Researcher: The target is a cysteine-rich CPCC domain-containing protein from Spirosomataceae.

Target sequence: MTKYTCPCCGYRTMDLGPGHYEICPVCFWEDDPIQKQNPNYDGGANKVSLRAGQQNFINFGACEEDMRVYTRPPNNEELRDVDWRQLN

Starting minibinder: GKAEELIEFIKEYGGSEDFLEKYGEKFYNLYKEVMDNGSKEDYELLLKAAEEIPDERYRAKRIFEVKKKLAEQ

Predicted starting complex, target first:
């Protein structure tokens, strides 16, 4: 059974489809549909925009600096989505 | 007021995916208003409500953010 891709970290961690405010267990991004549709918007469920969250994950493994204590590496079932790309 | 309204949302629905799927934009608009404009008493009550959230990740995130606001008071 394939999980849905987290838009922030690119791993298949999400039990629900896009826009259900699910919190990714790997990067702790909360999948706010407004922030997904507007990747520069930092006023939603997350204190950073999606674009910033993606870069944060690359830099230190979490969508937000404050959430680093809650993140974890992906497990063996949480595969990297080969089609996922960081937003420009 | 708005803090009591937010606390009732948290208590009734637990801040879960099911609730946020339907009411997420309204919830986060109210949440931001309370976090930006609330009193120390508001944050103390909100912390008690957040501690009862069933979902581990939502609970952790809400507790962290409210405790940060309390520390700023």

Modeller: Every structure and binding outcome here is predicted rather than measured.

Researcher: Would glycine in place of the binder's Glu25 disrupt binding?

Modeller: No, predicted binding improves, and this variant becomes the parent. In helix 2, Glu25 touched the target's Ile34 and hydrogen-bonded to Tyr21 through backbone; glycine only grazes Tyr21. Losing the side chain may let the helix resettle, since the binder's Tyr28 gains a hydrogen bond to the target's Gly44 backbone.

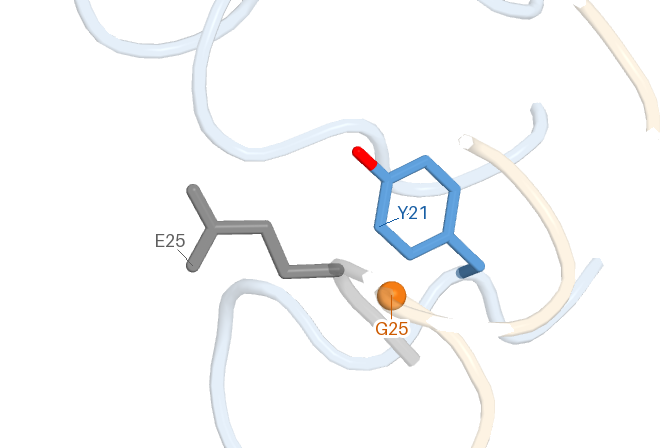
Glycine in place of Glu25 near the target's Tyr21, with the old binder overlaid on the new pose, old side chain gray, new orange and target residues blue. Dashes in these pictures mark polar contacts in a single prediction; only those that persist from model to model count as bonds in the text.

Researcher: How would asparagine in place of Lys61, with leucine in place of Phe64, change the interaction?

Modeller: It would likely weaken it. In helix 4, Lys61 made a salt bridge with the target's Glu30 and hydrogen bonds to Asn46 and the Ala45 backbone. Asparagine replaces these with a hydrogen bond to Glu30. Leucine retains the target's Met67 but loses Asp66. Either loss could matter.

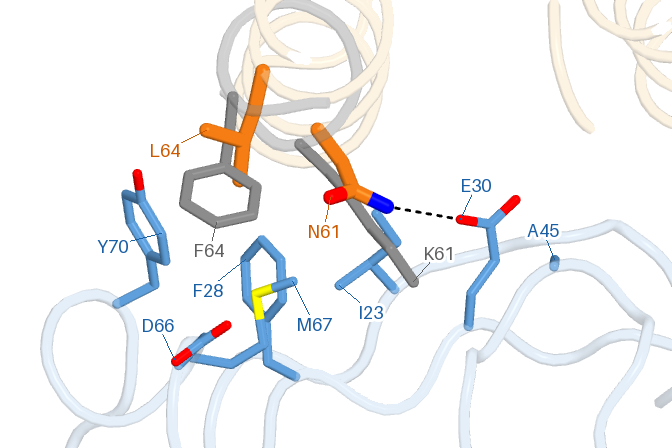
Asparagine and leucine in place of Lys61 and Phe64, with the target's Glu30, Ala45, Asp66 and Met67.

Researcher: Does proline in place of Arg57, with glutamate in place of Lys68, compromise binding?

Modeller: No, it is predicted to match the parent, which stays. Proline loses arginine's hydrogen bond to the target's Ile23 backbone but still rests against Ile23, Pro25 and Phe28. Position 68 switches salt-bridge partners from the target's Asp66 to Lys47.

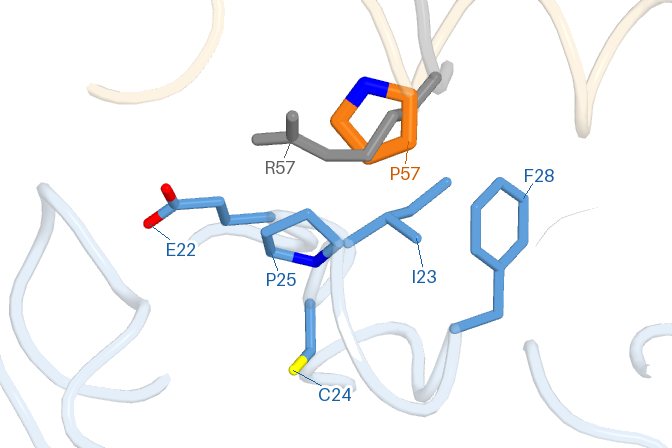
Proline in place of Arg57, with the target's Ile23, Pro25 and Phe28.

Researcher: Is the variant with serine in place of Lys61 a stronger or weaker binder?

Modeller: Weaker, by prediction. Serine touches only the target's Phe28, giving up the Glu30 salt bridge, the hydrogen bonds and the packing against Ile23 and Met67. This single mutation suggests that lysine's reach and charge matter.

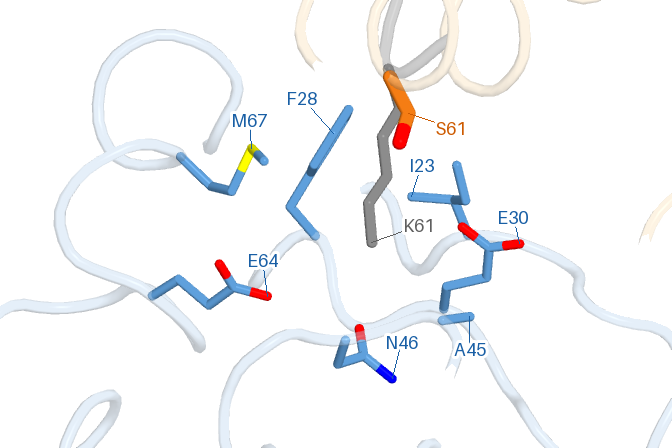
Serine in place of Lys61, with the target's Ile23, Phe28, Glu30, Ala45 and Asn46.

Researcher: Would asparagine in place of Glu21, with tyrosine in place of Lys32, disrupt binding?

Modeller: Yes, severely in the prediction. Asparagine loses the target's Leu16 but hydrogen-bonds to His20. Lys32 hardly reached the target, whereas tyrosine bonds to its Gly44 and Ala45 backbone. The binder's Tyr28 loses its bonds to that same backbone, so the new ring may displace it, though neither mutation is isolated.

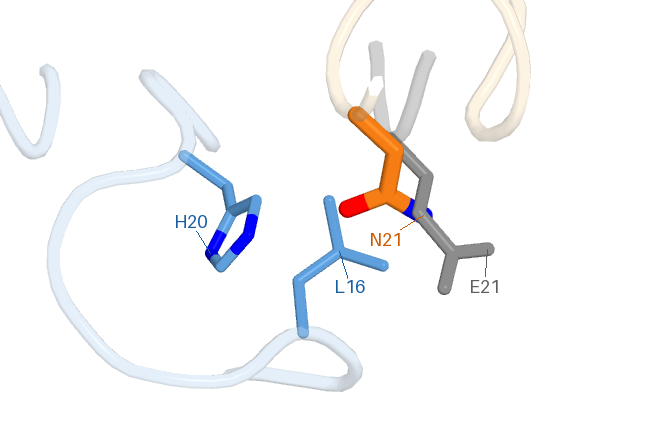
Asparagine in place of Glu21, with the target's Leu16 and His20.

Researcher: How would lysine in place of Leu20, with tyrosine in place of Phe64, affect the interaction?

Modeller: The prediction is a weaker one. Lysine lies against the target's Glu22 as leucine did, while tyrosine keeps the packing on Asp66 and Met67 and adds a hydrogen bond to Asp66. These contacts don't explain the decline.

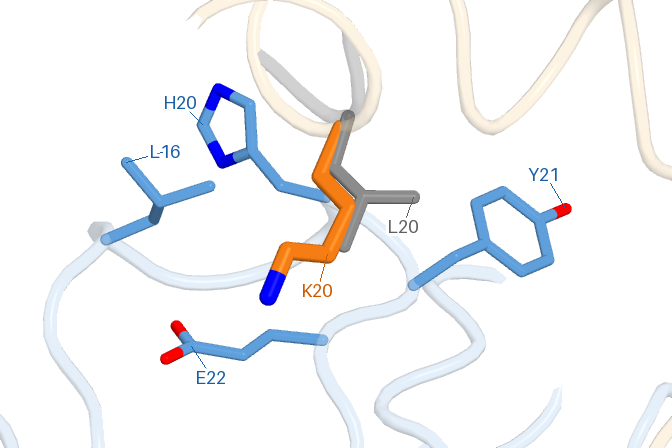
Lysine in place of Leu20, with the target's Leu16, Tyr21 and Glu22.

Researcher: Does tryptophan in place of Leu20 compromise binding?

Modeller: Yes, it is expected to. The larger ring reaches beyond the target's Glu22 to Leu16 and Tyr21, yet the extra contact doesn't pay. Leucine may simply fit this part of helix 2 better.

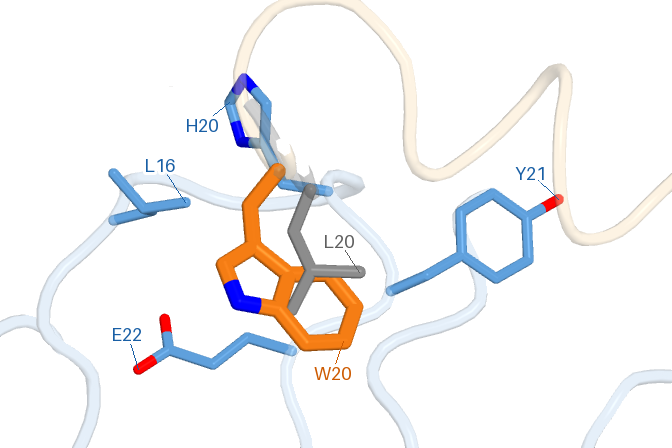
Tryptophan in place of Leu20, with the target's Leu16, Tyr21 and Glu22.

Researcher: Is the variant with valine in place of Glu65 stronger or weaker?

Modeller: Far weaker in the prediction, with no reliable bound arrangement emerging. Glu65 only brushed the target's Ala45 and Lys47, so its contacts offer little explanation. A branched, hydrophobic side chain may suit this part of helix 4 poorly.

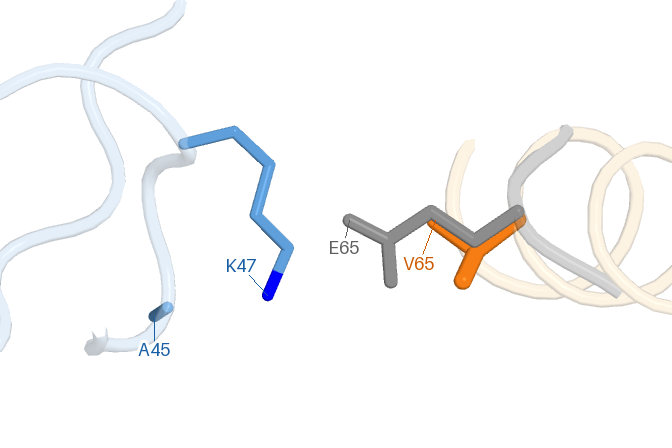
Valine in place of Glu65, overlaid on the parent's pose beside the target's Ala45 and Lys47.

Researcher: Would glutamine in place of Arg57, with phenylalanine in place of Tyr58, disrupt binding?

Modeller: Yes, modelled binding suffers. Glutamine keeps the target's Ile23 and Phe28 but loses Pro25 and the backbone hydrogen bond. The ring at 58 moves from the target's Ile23 to Glu30. Poorer coverage of the hydrophobic patch is plausible, but either mutation could be responsible.

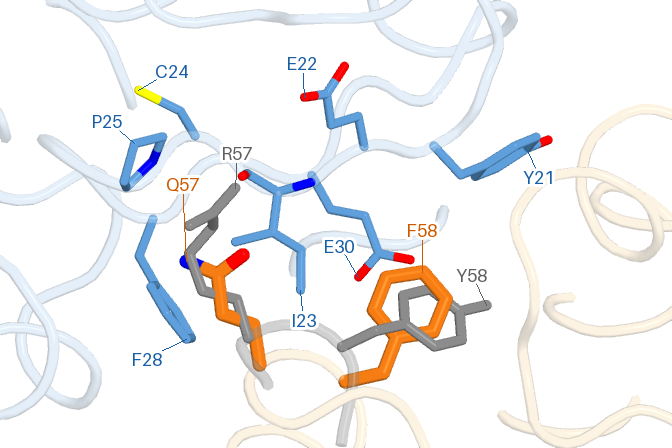
Glutamine and phenylalanine in place of Arg57 and Tyr58, with the target's Ile23, Pro25, Phe28 and Glu30.

Researcher: How would lysine in place of Pro54, with glutamate in place of Lys68, change the interaction?

Modeller: It should strengthen it, by prediction, and this becomes the parent. Loop position 54 has no lasting target contact before or after. Glu68 again trades the target's Asp66 for Lys47, though Asp66 remains close and could repel it. That swap gave no net gain alongside proline at 57, so the credit stays with the pair.

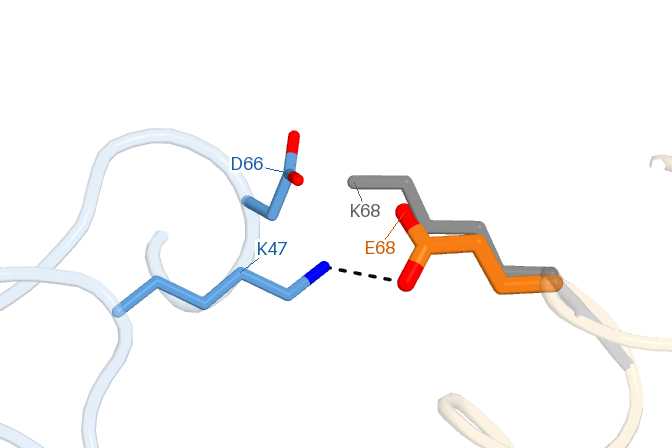
Glutamate in place of Lys68, with the target's Lys47 and Asp66.

Researcher: Does aspartate in place of Glu65 compromise binding relative to this parent?

Modeller: No, it is computed to match, and the parent stays. The faint contact with the target's Ala45 disappears, as does the binder's Lys61 hydrogen bond to Asn46. Unlike valine, aspartate preserves the negative charge, which may matter more than direct contact.

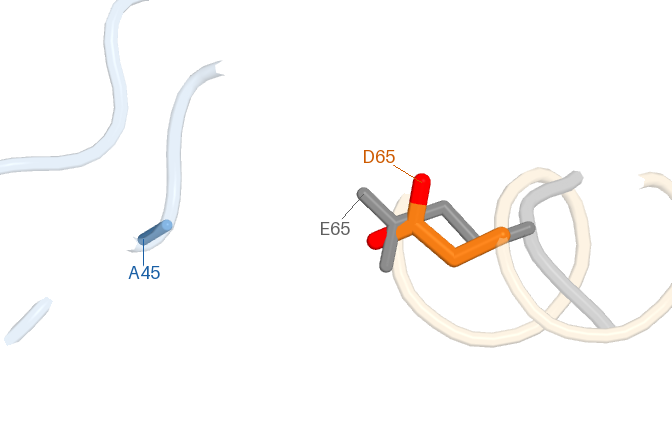
Aspartate in place of Glu65, with the target's Ala45.

Researcher: Is the variant with phenylalanine in place of Gly24 and leucine in place of Tyr28 stronger or weaker?

Modeller: Much weaker, as modelled. Phenylalanine presses against the target's Tyr21, which glycine merely skimmed. Leucine keeps Tyr21 but loses tyrosine's contact with the target's Ala45. Crowding at 24, the lost ring at 28, or both could be the cause.

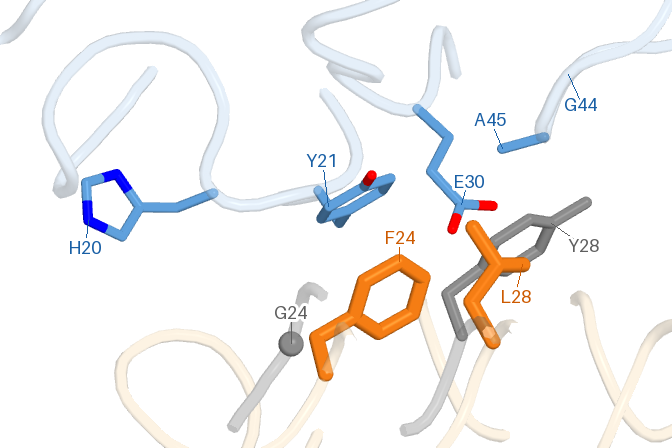
Phenylalanine and leucine in place of Gly24 and Tyr28, with the target's His20, Tyr21 and Ala45.

Researcher: Would tyrosine in place of both Glu21 and Phe64 disrupt binding?

Modeller: No, predicted binding looks undisturbed, and the parent stays. The ring at 21 adds the target's His20 to the existing Leu16 contact, and the one at 64 again hydrogen-bonds to Asp66. This hints that lysine at 20 caused the earlier paired decline, though the parents differ.

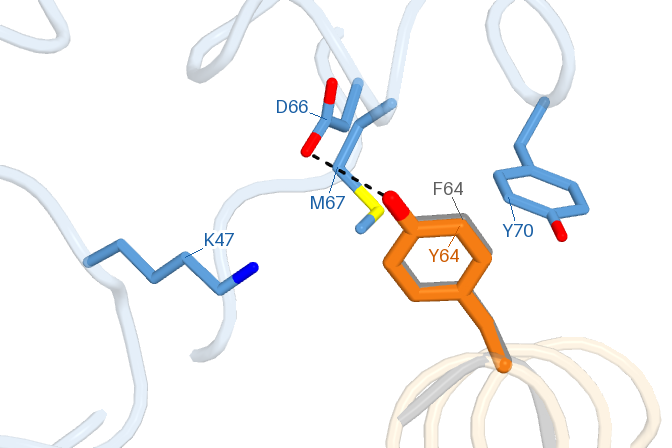
Tyrosine in place of Phe64, with the target's Asp66, Met67 and Tyr70.

Researcher: How would alanine in place of Gly24 change the interaction?

Modeller: Probably not at all, according to the prediction, so glycine stays. The methyl group turns a glancing touch on the target's Tyr21 into packing, suggesting room for a small side chain.

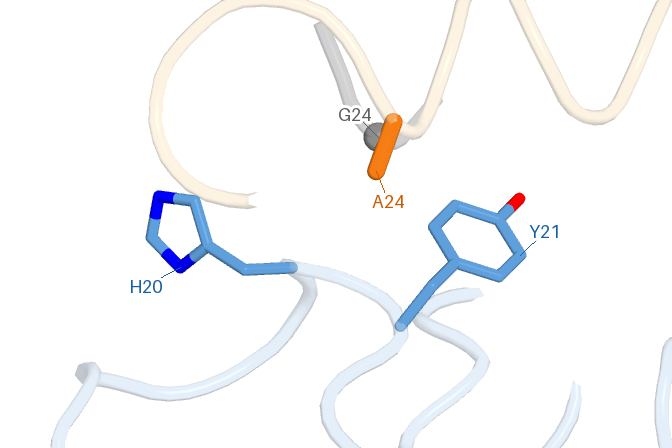
Alanine in place of Gly24, with the target's His20 and Tyr21.

Researcher: Does lysine in place of Leu20, with methionine in place of Arg57, compromise binding?

Modeller: Yes, predicted binding falls sharply, even though lysine gains salt bridges with the target's Asp15 and Glu22. Methionine keeps Ile23, Pro25 and Phe28 but loses the backbone hydrogen bond, as proline did. Both variants with lysine at 20 decline, making it a suspect, but the contacts don't show why.

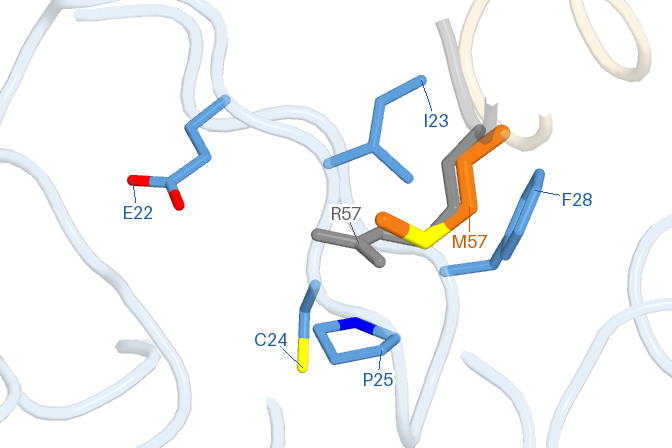
Methionine in place of Arg57, with the target's Ile23, Pro25 and Phe28.

Researcher: Is the variant with tyrosine in place of Arg57 stronger or weaker?

Modeller: Neither; it is predicted to be on par, so arginine stays. Tyrosine covers the target's Ile23, Pro25 and Phe28 without the backbone hydrogen bond, implying that neither that bond nor the positive charge is essential.

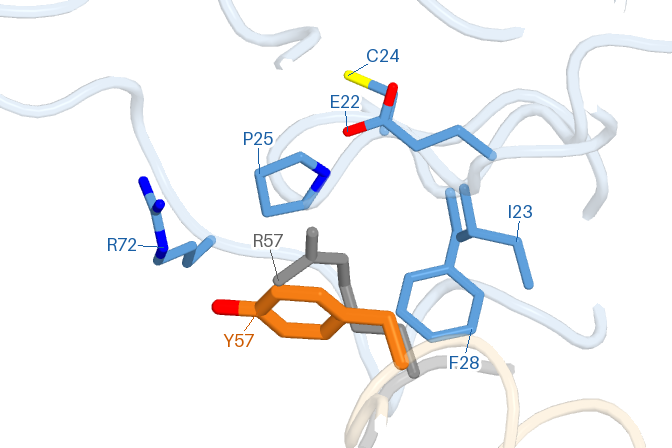
Tyrosine in place of Arg57, with the target's Ile23, Pro25 and Phe28.

Researcher: Which design is best overall?

Modeller: The one carrying Gly25, Lys54 and Glu68. Its modelled interface is confident, and its predicted binding is far better than the starting design's.

Final sequence: GKAEELIEFIKEYGGSEDFLEKYGGKFYNLYKEVMDNGSKEDYELLLKAAEEIKDERYRAKRIFEVKEKLAEQ

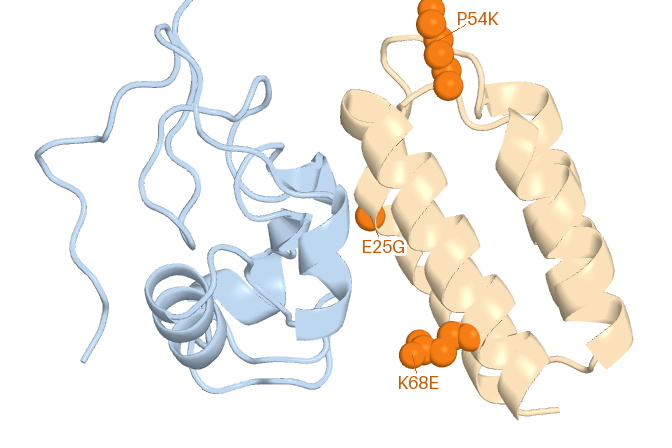
The final complex, target pale blue and binder pale orange, with side chains that differ from the start as orange spheres.

Researcher: What does this target want from a binder?

Modeller: In helix 4, the predictions favor long, positive Lys61, joined by Arg62, facing the target's Glu30. Position 57 covers the target's Ile23, Pro25 and Phe28, with arginine or tyrosine serving equally, and the binder's Tyr58 adds to that packing. They also favor an aromatic ring at 64 against the target's Asp66 and Met67, an acidic residue at 65, and Glu68 facing the target's Lys47 when paired with Lys54 in the binder's loop.

In helix 2, they favor leucine at 20, glycine or alanine at 24, glycine at 25, and keeping Tyr28 against the target's Tyr21 and Ala45. They disfavor shortening Lys61, tryptophan at 20 and valine at 65. Lysine at 20, phenylalanine at 24 and tyrosine at 32 are suspect too, though only on evidence from paired mutations.